Designing a minibinder against type III pantothenate kinase

The binder covers a mixed surface of loops, helices and strands on type III pantothenate kinase from Dechloromonas aromatica, where nonpolar patches lie among polar and charged side chains. It is a 75-residue minibinder that meets this surface with its second and third helices and its closing loop. All structures and effects described here come from computer prediction of the interface, and none from measurement.

Target sequence: MIVCLDSGNTRIKWGVHDGVKWLAQGAVAHAEVGALSRLVAEWPLPEKVMLANVAGVEAGSRIREQLAAWAPVFHEVRPELRRCGVTNLYKSPERLGVDRWCALLGARSLVDSATVVVMAGTATTIDTLDADGNFLGGVIMPGIGLMLRSLAHGTAALPFADGEYATYPRCTDDAIVTGVIDAQAGAIERIFSRLDDPAASCLLSGGYAEQIAVHLVVRHRLADNLPLEGLRHLALKS

Starting binder sequence: VEKIDVEEKLNDPNFTHDDIFALDAEAEALEAEYKRLKAASDGDDPEVNAAARELFDYDYSVDLLFFVFQFRLED

Structure prediction before any mutation:
Amino acid sequence: MIVCLDSGNTRIKWGVHDGVKWLAQGAVAHAEVGALSRLVAEWPLPEKVMLANVAGVEAGSRIREQLAAWAPVFHEVRPELRRCGVTNLYKSPERLGVDRWCALLGARSLVDSATVVVMAGTATTIDTLDADGNFLGGVIMPGIGLMLRSLAHGTAALPFADGEYATYPRCTDDAIVTGVIDAQAGAIERIFSRLDDPAASCLLSGGYAEQIAVHLVVRHRLADNLPLEGLRHLALKS
Amino acid sequence: VEKIDVEEKLNDPNFTHDDIFALDAEAEALEAEYKRLKAASDGDDPEVNAAARELFDYDYSVDLLFFVFQFRLED
């Protein structure tokens, strides 16, 4: 069996996989990283432990400390030029965020046609994977939460807690919420329209993925955690 | 709780992800004060509105720091 950890900005998401299915999954806040020691107590020595970490060196060190009994099988994933049928065409492939790299690997493990890969969190990233497995490039934009907060930050008004999506919003709160969601969905659809592949689809993951997906008019599906799927794929292939 | 000077933090070479985690944790005091005032209020209370604004602005600053740090390593 294998253990995968996706250490993001706010949470560490983990999974235990037997090679066929996820046996367990969970998440812990970085302040509660000590809870990861329970994995060592509850599970036998894995064949591999795979870490993708974007939360800085100290966060990575704390995770390693909690999993110290598994040190001989611990692998910290880095972006590569090519792996698992994905070619990384970023100008400096090693500088691609490891979470985006793992999401591309995860997307390729789930779909073998052209794919627009969306990670919708603090940022929204929209990365294009062609039918041959080439990561052609991607875009970075503020996520829904950050966009909403940026507009309210410059006003005397309270946060837009009551704004609702509307096809033709007729009040300020609805106009802001609708504009933010349409910016997300519109960017995805514009990038999707660049693909000339009738089998193309969009894969969305992250905390805001569902809020965007309900407004997409292109072929799409949600994935619970694309970076974890990428870590799983990498561990089982190697 | 002090307001976050985002530009200052981004220009500080010693500022790290752990410092963002610490700032995010300080939001608990702002959230508790907002909840306390809201529970004692029955509607359009300027004190509740000011506390909500302070919390919202603080959370915005923290989110912006997370956003920038997410992509600094890609450069």

Each candidate carries mutations in the binder and is compared with the reference, the best design up to that point.

1. What does F66S, in helix 3, do to the starting design? Prediction: The mutation is tolerated, and the reference stays. Phenylalanine rests against target N9 and T10, whereas the small serine only grazes N9. Binder H17 gains hydrogen bonds to target N9 and the A55 backbone, which may offset the loss of the ring.

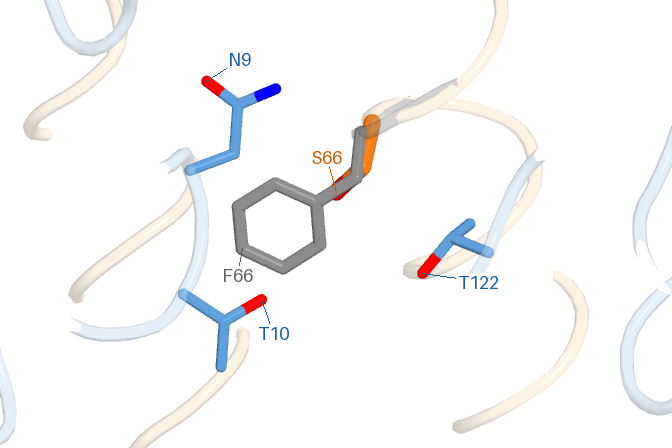
F66S near target N9, T10 and T122, with the old side chain in gray, the new one in orange and target residues in blue. Each close-up shows one of several predicted models, with close polar atoms joined by dashes; the text follows the consensus of the predictions, so the two can differ.

2. How do H17W in helix 2 and N49D and R53E in helix 3 fare together? Prediction: The calculation is indifferent, so none is kept. W17 gives up histidine's hydrogen bond to the target V54 backbone but spreads over N9 and V54 to G56. E53 replaces arginine's hydrogen bonds to the target H153 and T155 backbones with contact along G154 to A156. Binder position 49 remains at the fringe.

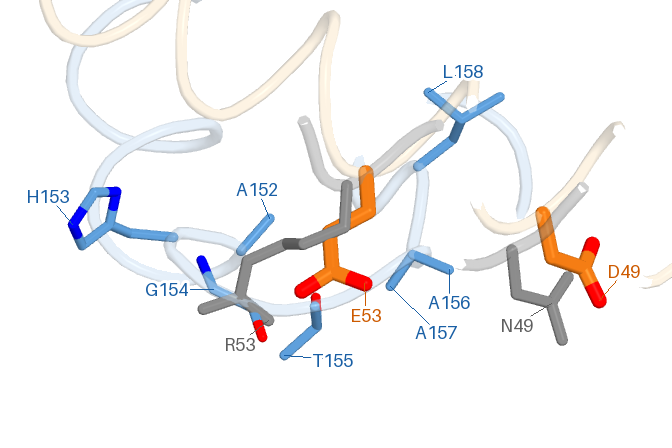
R53E and N49D beside the target stretch from A152 to L158.

3. What follows from N49I, F56Y and L64I, all in helix 3? Prediction: Binding is expected to stay about the same, and the reference stands. Tyrosine's hydroxyl allows hydrogen bonds to the target L148 and R149 backbones, and the residue also reaches H153 and P159. Both isoleucines only skim the target, like the residues they replace. The added contacts bring no net gain.

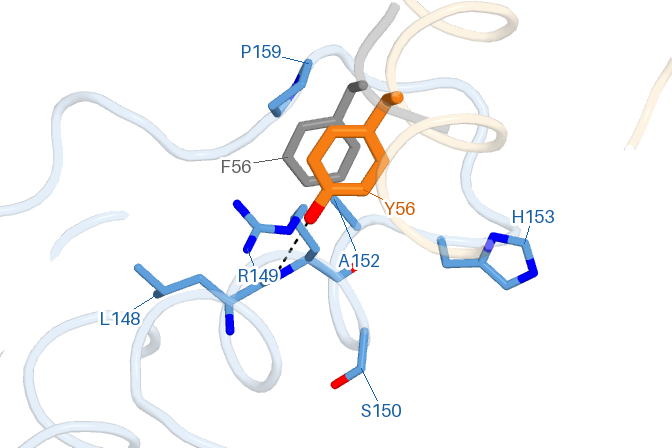
F56Y with target L148, R149, A152, H153 and P159.

4. What if F56Y comes with H17F and D63Y? Prediction: This candidate is disfavored by the calculation and set aside. F17 cannot make histidine's hydrogen bond to target V54, while Y56 bonds to the target F160 backbone. Y63 lies against target G145 and L146 but gives up the salt bridge to R149, and binder D57 loses its hold on target H153. Lost polar pairings are a plausible cause, though no mutation is isolated.

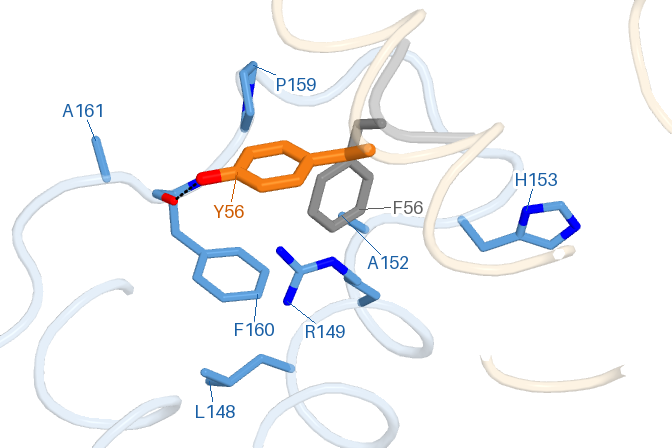
F56Y among target R149, A152, P159 and F160.

5. What is the effect of F56K alone? Prediction: It is slightly favored by the calculation and becomes the reference. Phenylalanine leans on target R149 and A152; lysine keeps only A152, and binder R53 loses a hydrogen bond to the target T155 backbone. These contacts do not explain the gain, but they suggest that a ring is dispensable here.

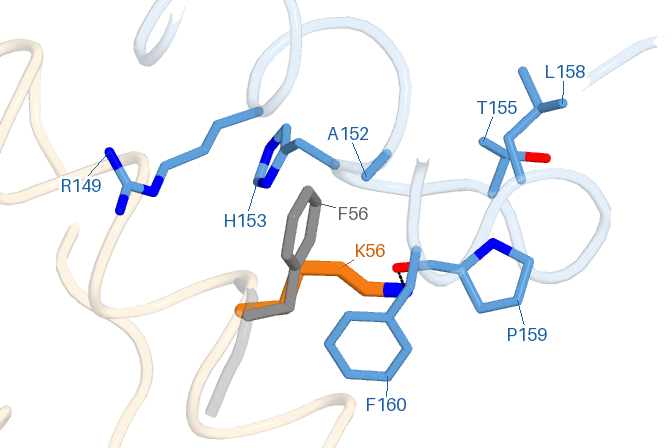
F56K with target R149, A152, T155 and F160.

6. Does R53Q, in helix 3, make a difference? Prediction: Very little, and it is not carried forward. In the reference, arginine only brushes target A156. The shorter, neutral glutamine forms a hydrogen bond with that residue's backbone, and binder K56 forms one with the target T155 backbone. Such surface bonds may do little more than replace bonds to water.

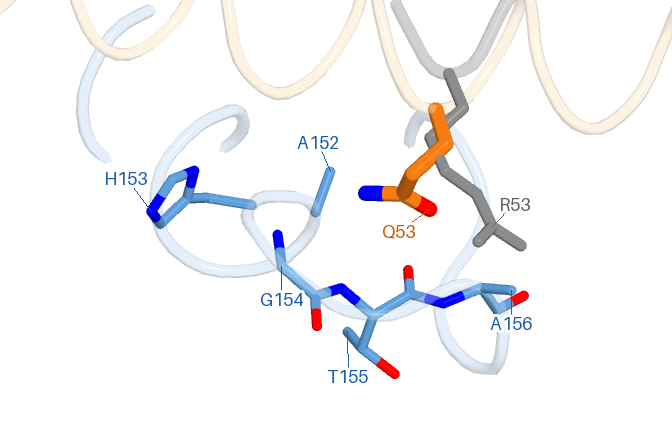
R53Q alongside target residues A152 to A156.

7. How does the combination of F21E, D63M and D75I turn out? Prediction: It is predicted to bind more weakly and is dropped. E21 still meets target H30. M63 stays against target R149 but has no charge for a salt bridge, and the binder's last residue loses its backbone hydrogen bond to target R95. As in candidate 4, removing the acid at binder position 63 may contribute, though the other mutations could also be responsible.

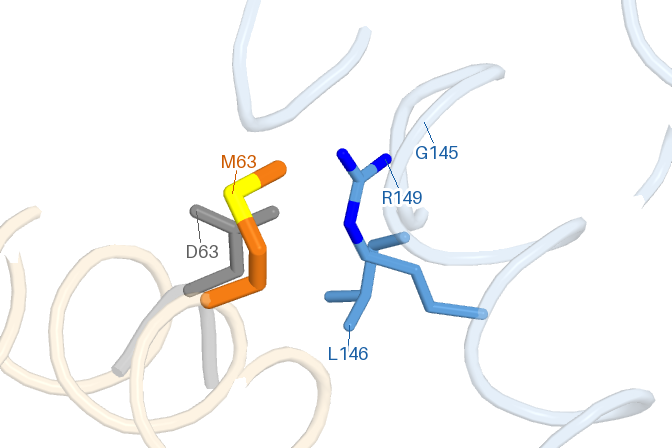
D63M next to target G145, L146 and R149.

8. What happens with A52V, in helix 3? Prediction: The mutation is slightly damaging, so alanine stays. Alanine touches target F160, whereas valine touches A156, and binder R53 gains contact with target G154. A beta-branched side chain generally suits a helix less well than alanine, which may account for the small cost.

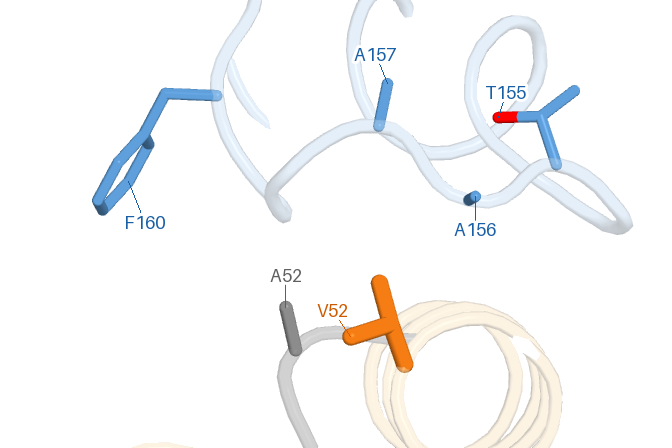
A52V with target T155, A156, A157 and F160.

9. What comes of reversing a charge in the closing loop with E74R? Prediction: The reversal is tolerated, without displacing the reference. Glutamate forms a hydrogen bond with target Y90 and a salt bridge with R100, but sits near the like charge of D99. Arginine pairs with target D99 instead and reaches V54. Because this patch offers both charges, one pairing may substitute for the other.

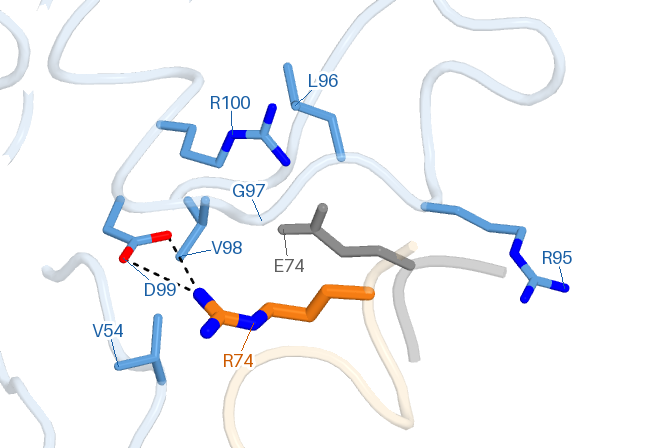
E74R among target V54, G97, D99 and R100.

10. Where do E54R, K56F and D59S, all in helix 3, leave the design? Prediction: About level with the reference, which is retained. Binder position 54 makes no lasting target contact with either side chain. The restored F56 lies against target R149, A152 and P159, while S59 largely withdraws from R149. The slight preference for lysine in candidate 5 does not show in this combination.

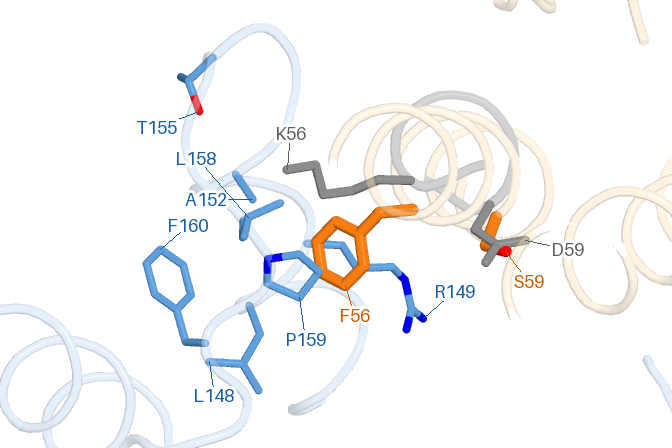
K56F and D59S near target R149, A152 and P159.

11. How does the closing loop respond to L73W? Prediction: The calculation shows no clear preference, and leucine remains. Both residues form a hydrogen bond to target R95 through their own backbone. That bond needs no particular side chain, which probably explains why the large indole adds little.

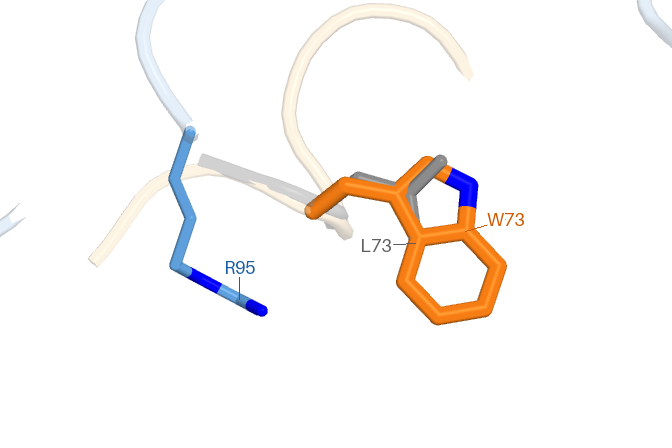
L73W beside target R95.

12. What do H17V, D18Q and F66T do together? Prediction: They are damaging as a set and are discarded. V17 keeps target A55 but loses G56 and the hydrogen bond to V54. Q18 removes a like charge near target E58, yet reduces the salt bridge with R62 to a hydrogen bond. T66 meets target T122 in place of N9 and T10. A looser fit of helix 2 may be the cause, but the effects cannot be separated.

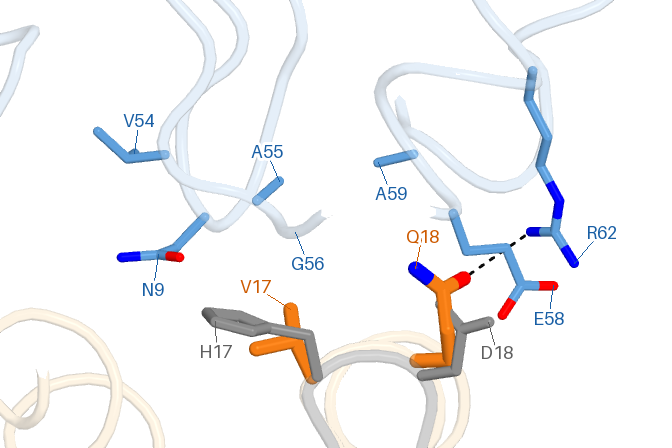
D18Q and H17V facing target V54, A55, G56, E58 and R62.

13. Does F21L, in helix 2, change the result? Prediction: Computed binding is essentially unchanged, and phenylalanine stays. Leucine preserves the contact with target H30, while binder H17 shifts from target V54 and G56 toward N9. A smaller nonpolar side chain seems enough to do what phenylalanine does here.

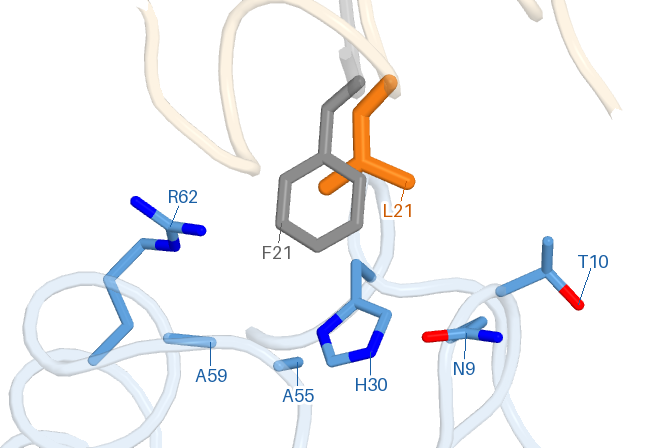
F21L with target N9, H30 and A55.

14. What is the outcome of H17W, D63E and L73G? Prediction: The candidate is predicted to bind more tightly, and all three mutations enter the reference. W17 exchanges a hydrogen bond for broader contact across target N9, V54, A55 and G56. The longer E63 remains against target R149, though without aspartate's salt bridge, and extends to T122 and L146. G73 retains only a faint contact with target R95. Wider coverage may explain the gain, but no single mutation can be credited, and H17W also appears in the neutral candidate 2.

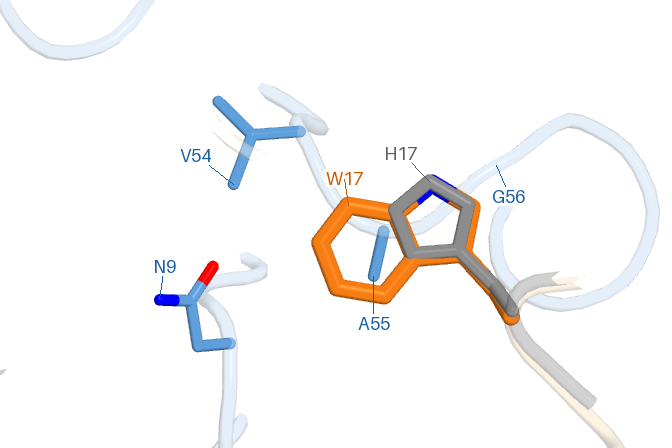
H17W against target N9, V54, A55 and G56.

15. What does a positive charge in helix 3, from F66R, bring? Prediction: It is tolerated but offers no advantage, so it is left out. Arginine keeps phenylalanine's contacts with target N9 and T10 and adds T122. With serine also tolerated in candidate 1, this binder position appears to accept quite different sizes and polarities.

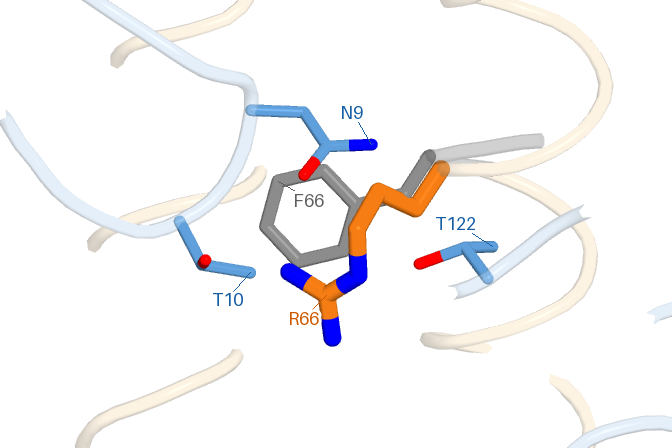
F66R near target N9, T10 and T122.

16. How does F21W, in helix 2, compare? Prediction: It is slightly advantageous and joins the reference. Tryptophan keeps target H30, adds A55 and forms a hydrogen bond with the N9 backbone, although binder W17 lets go of target V54 and G56. The indole combines a broad face with an NH donor that phenylalanine and leucine lack, a likely source of the small gain.

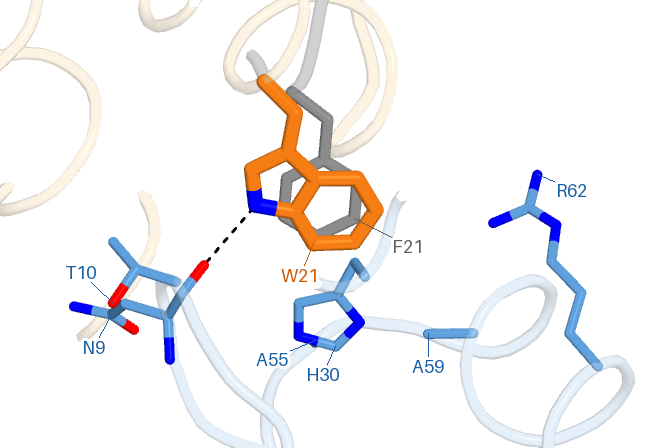
F21W among target N9, T10, H30 and A55.

17. What does E74R do in this changed setting? Prediction: It is again neutral, and glutamate is retained. Arginine leaves glutamate's partners, target Y90, L96, G97 and R100, to lie against V54 and bond to its backbone. Binder D75 picks up target Y90, which may compensate. This time no salt bridge to target D99 appears, so swapping charge partners cannot be the whole reason for the tolerance.

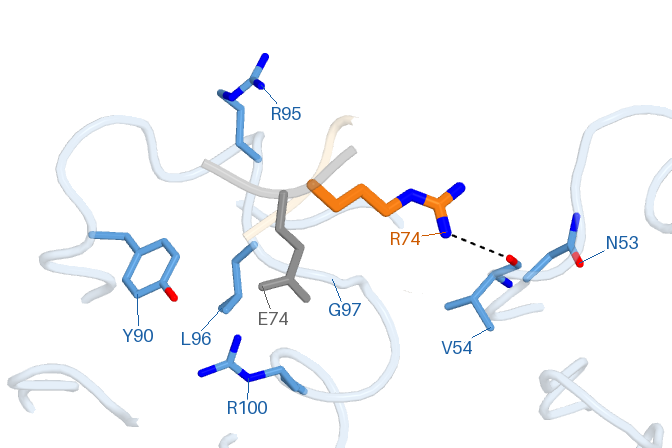
E74R with target V54, Y90, L96, G97 and R100.

The best design overall is candidate 16, which carries H17W, F21W, F56K, D63E and L73G. The calculation favors it over the starting design by a large margin, with moderate confidence in the modelled interface.

Final binder sequence: VEKIDVEEKLNDPNFTWDDIWALDAEAEALEAEYKRLKAASDGDDPEVNAAARELKDYDYSVELLFFVFQFRGED

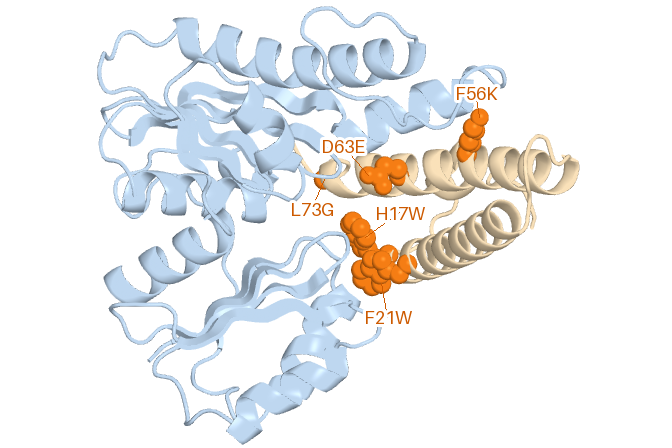
The whole final complex, with the target in pale blue, the binder in pale orange and side chains that differ from the start as orange spheres.

What does this target want from a binder? The predictions favor a design whose helix 3 presents an aromatic face. Binder F67 and F71 cover the largely nonpolar patch around target A123 and I140, and binder Y60 lies along target L146, R149, S150 and H153. Beside them, binder D57 and Q70 form hydrogen bonds with target H153 and N9, respectively. None of these binder positions is mutated, so their importance is inferred from contacts alone.

On helix 2, the predictions lean toward large rings with a hydrogen-bond donor near target N9, H30 and A55: tryptophan at binder position 21 and, less certainly, at 17. The favored design also keeps an acid at binder position 18 for target R62 and another at 63 near target R149, with a slight preference for lysine at binder position 56. Binder positions 66, 73 and 74 are permissive among the residues tried. The predictions argue mildly against valine at binder position 52, and more plainly against the combinations that remove the acid at 18 or 63, although neither loss is tested alone.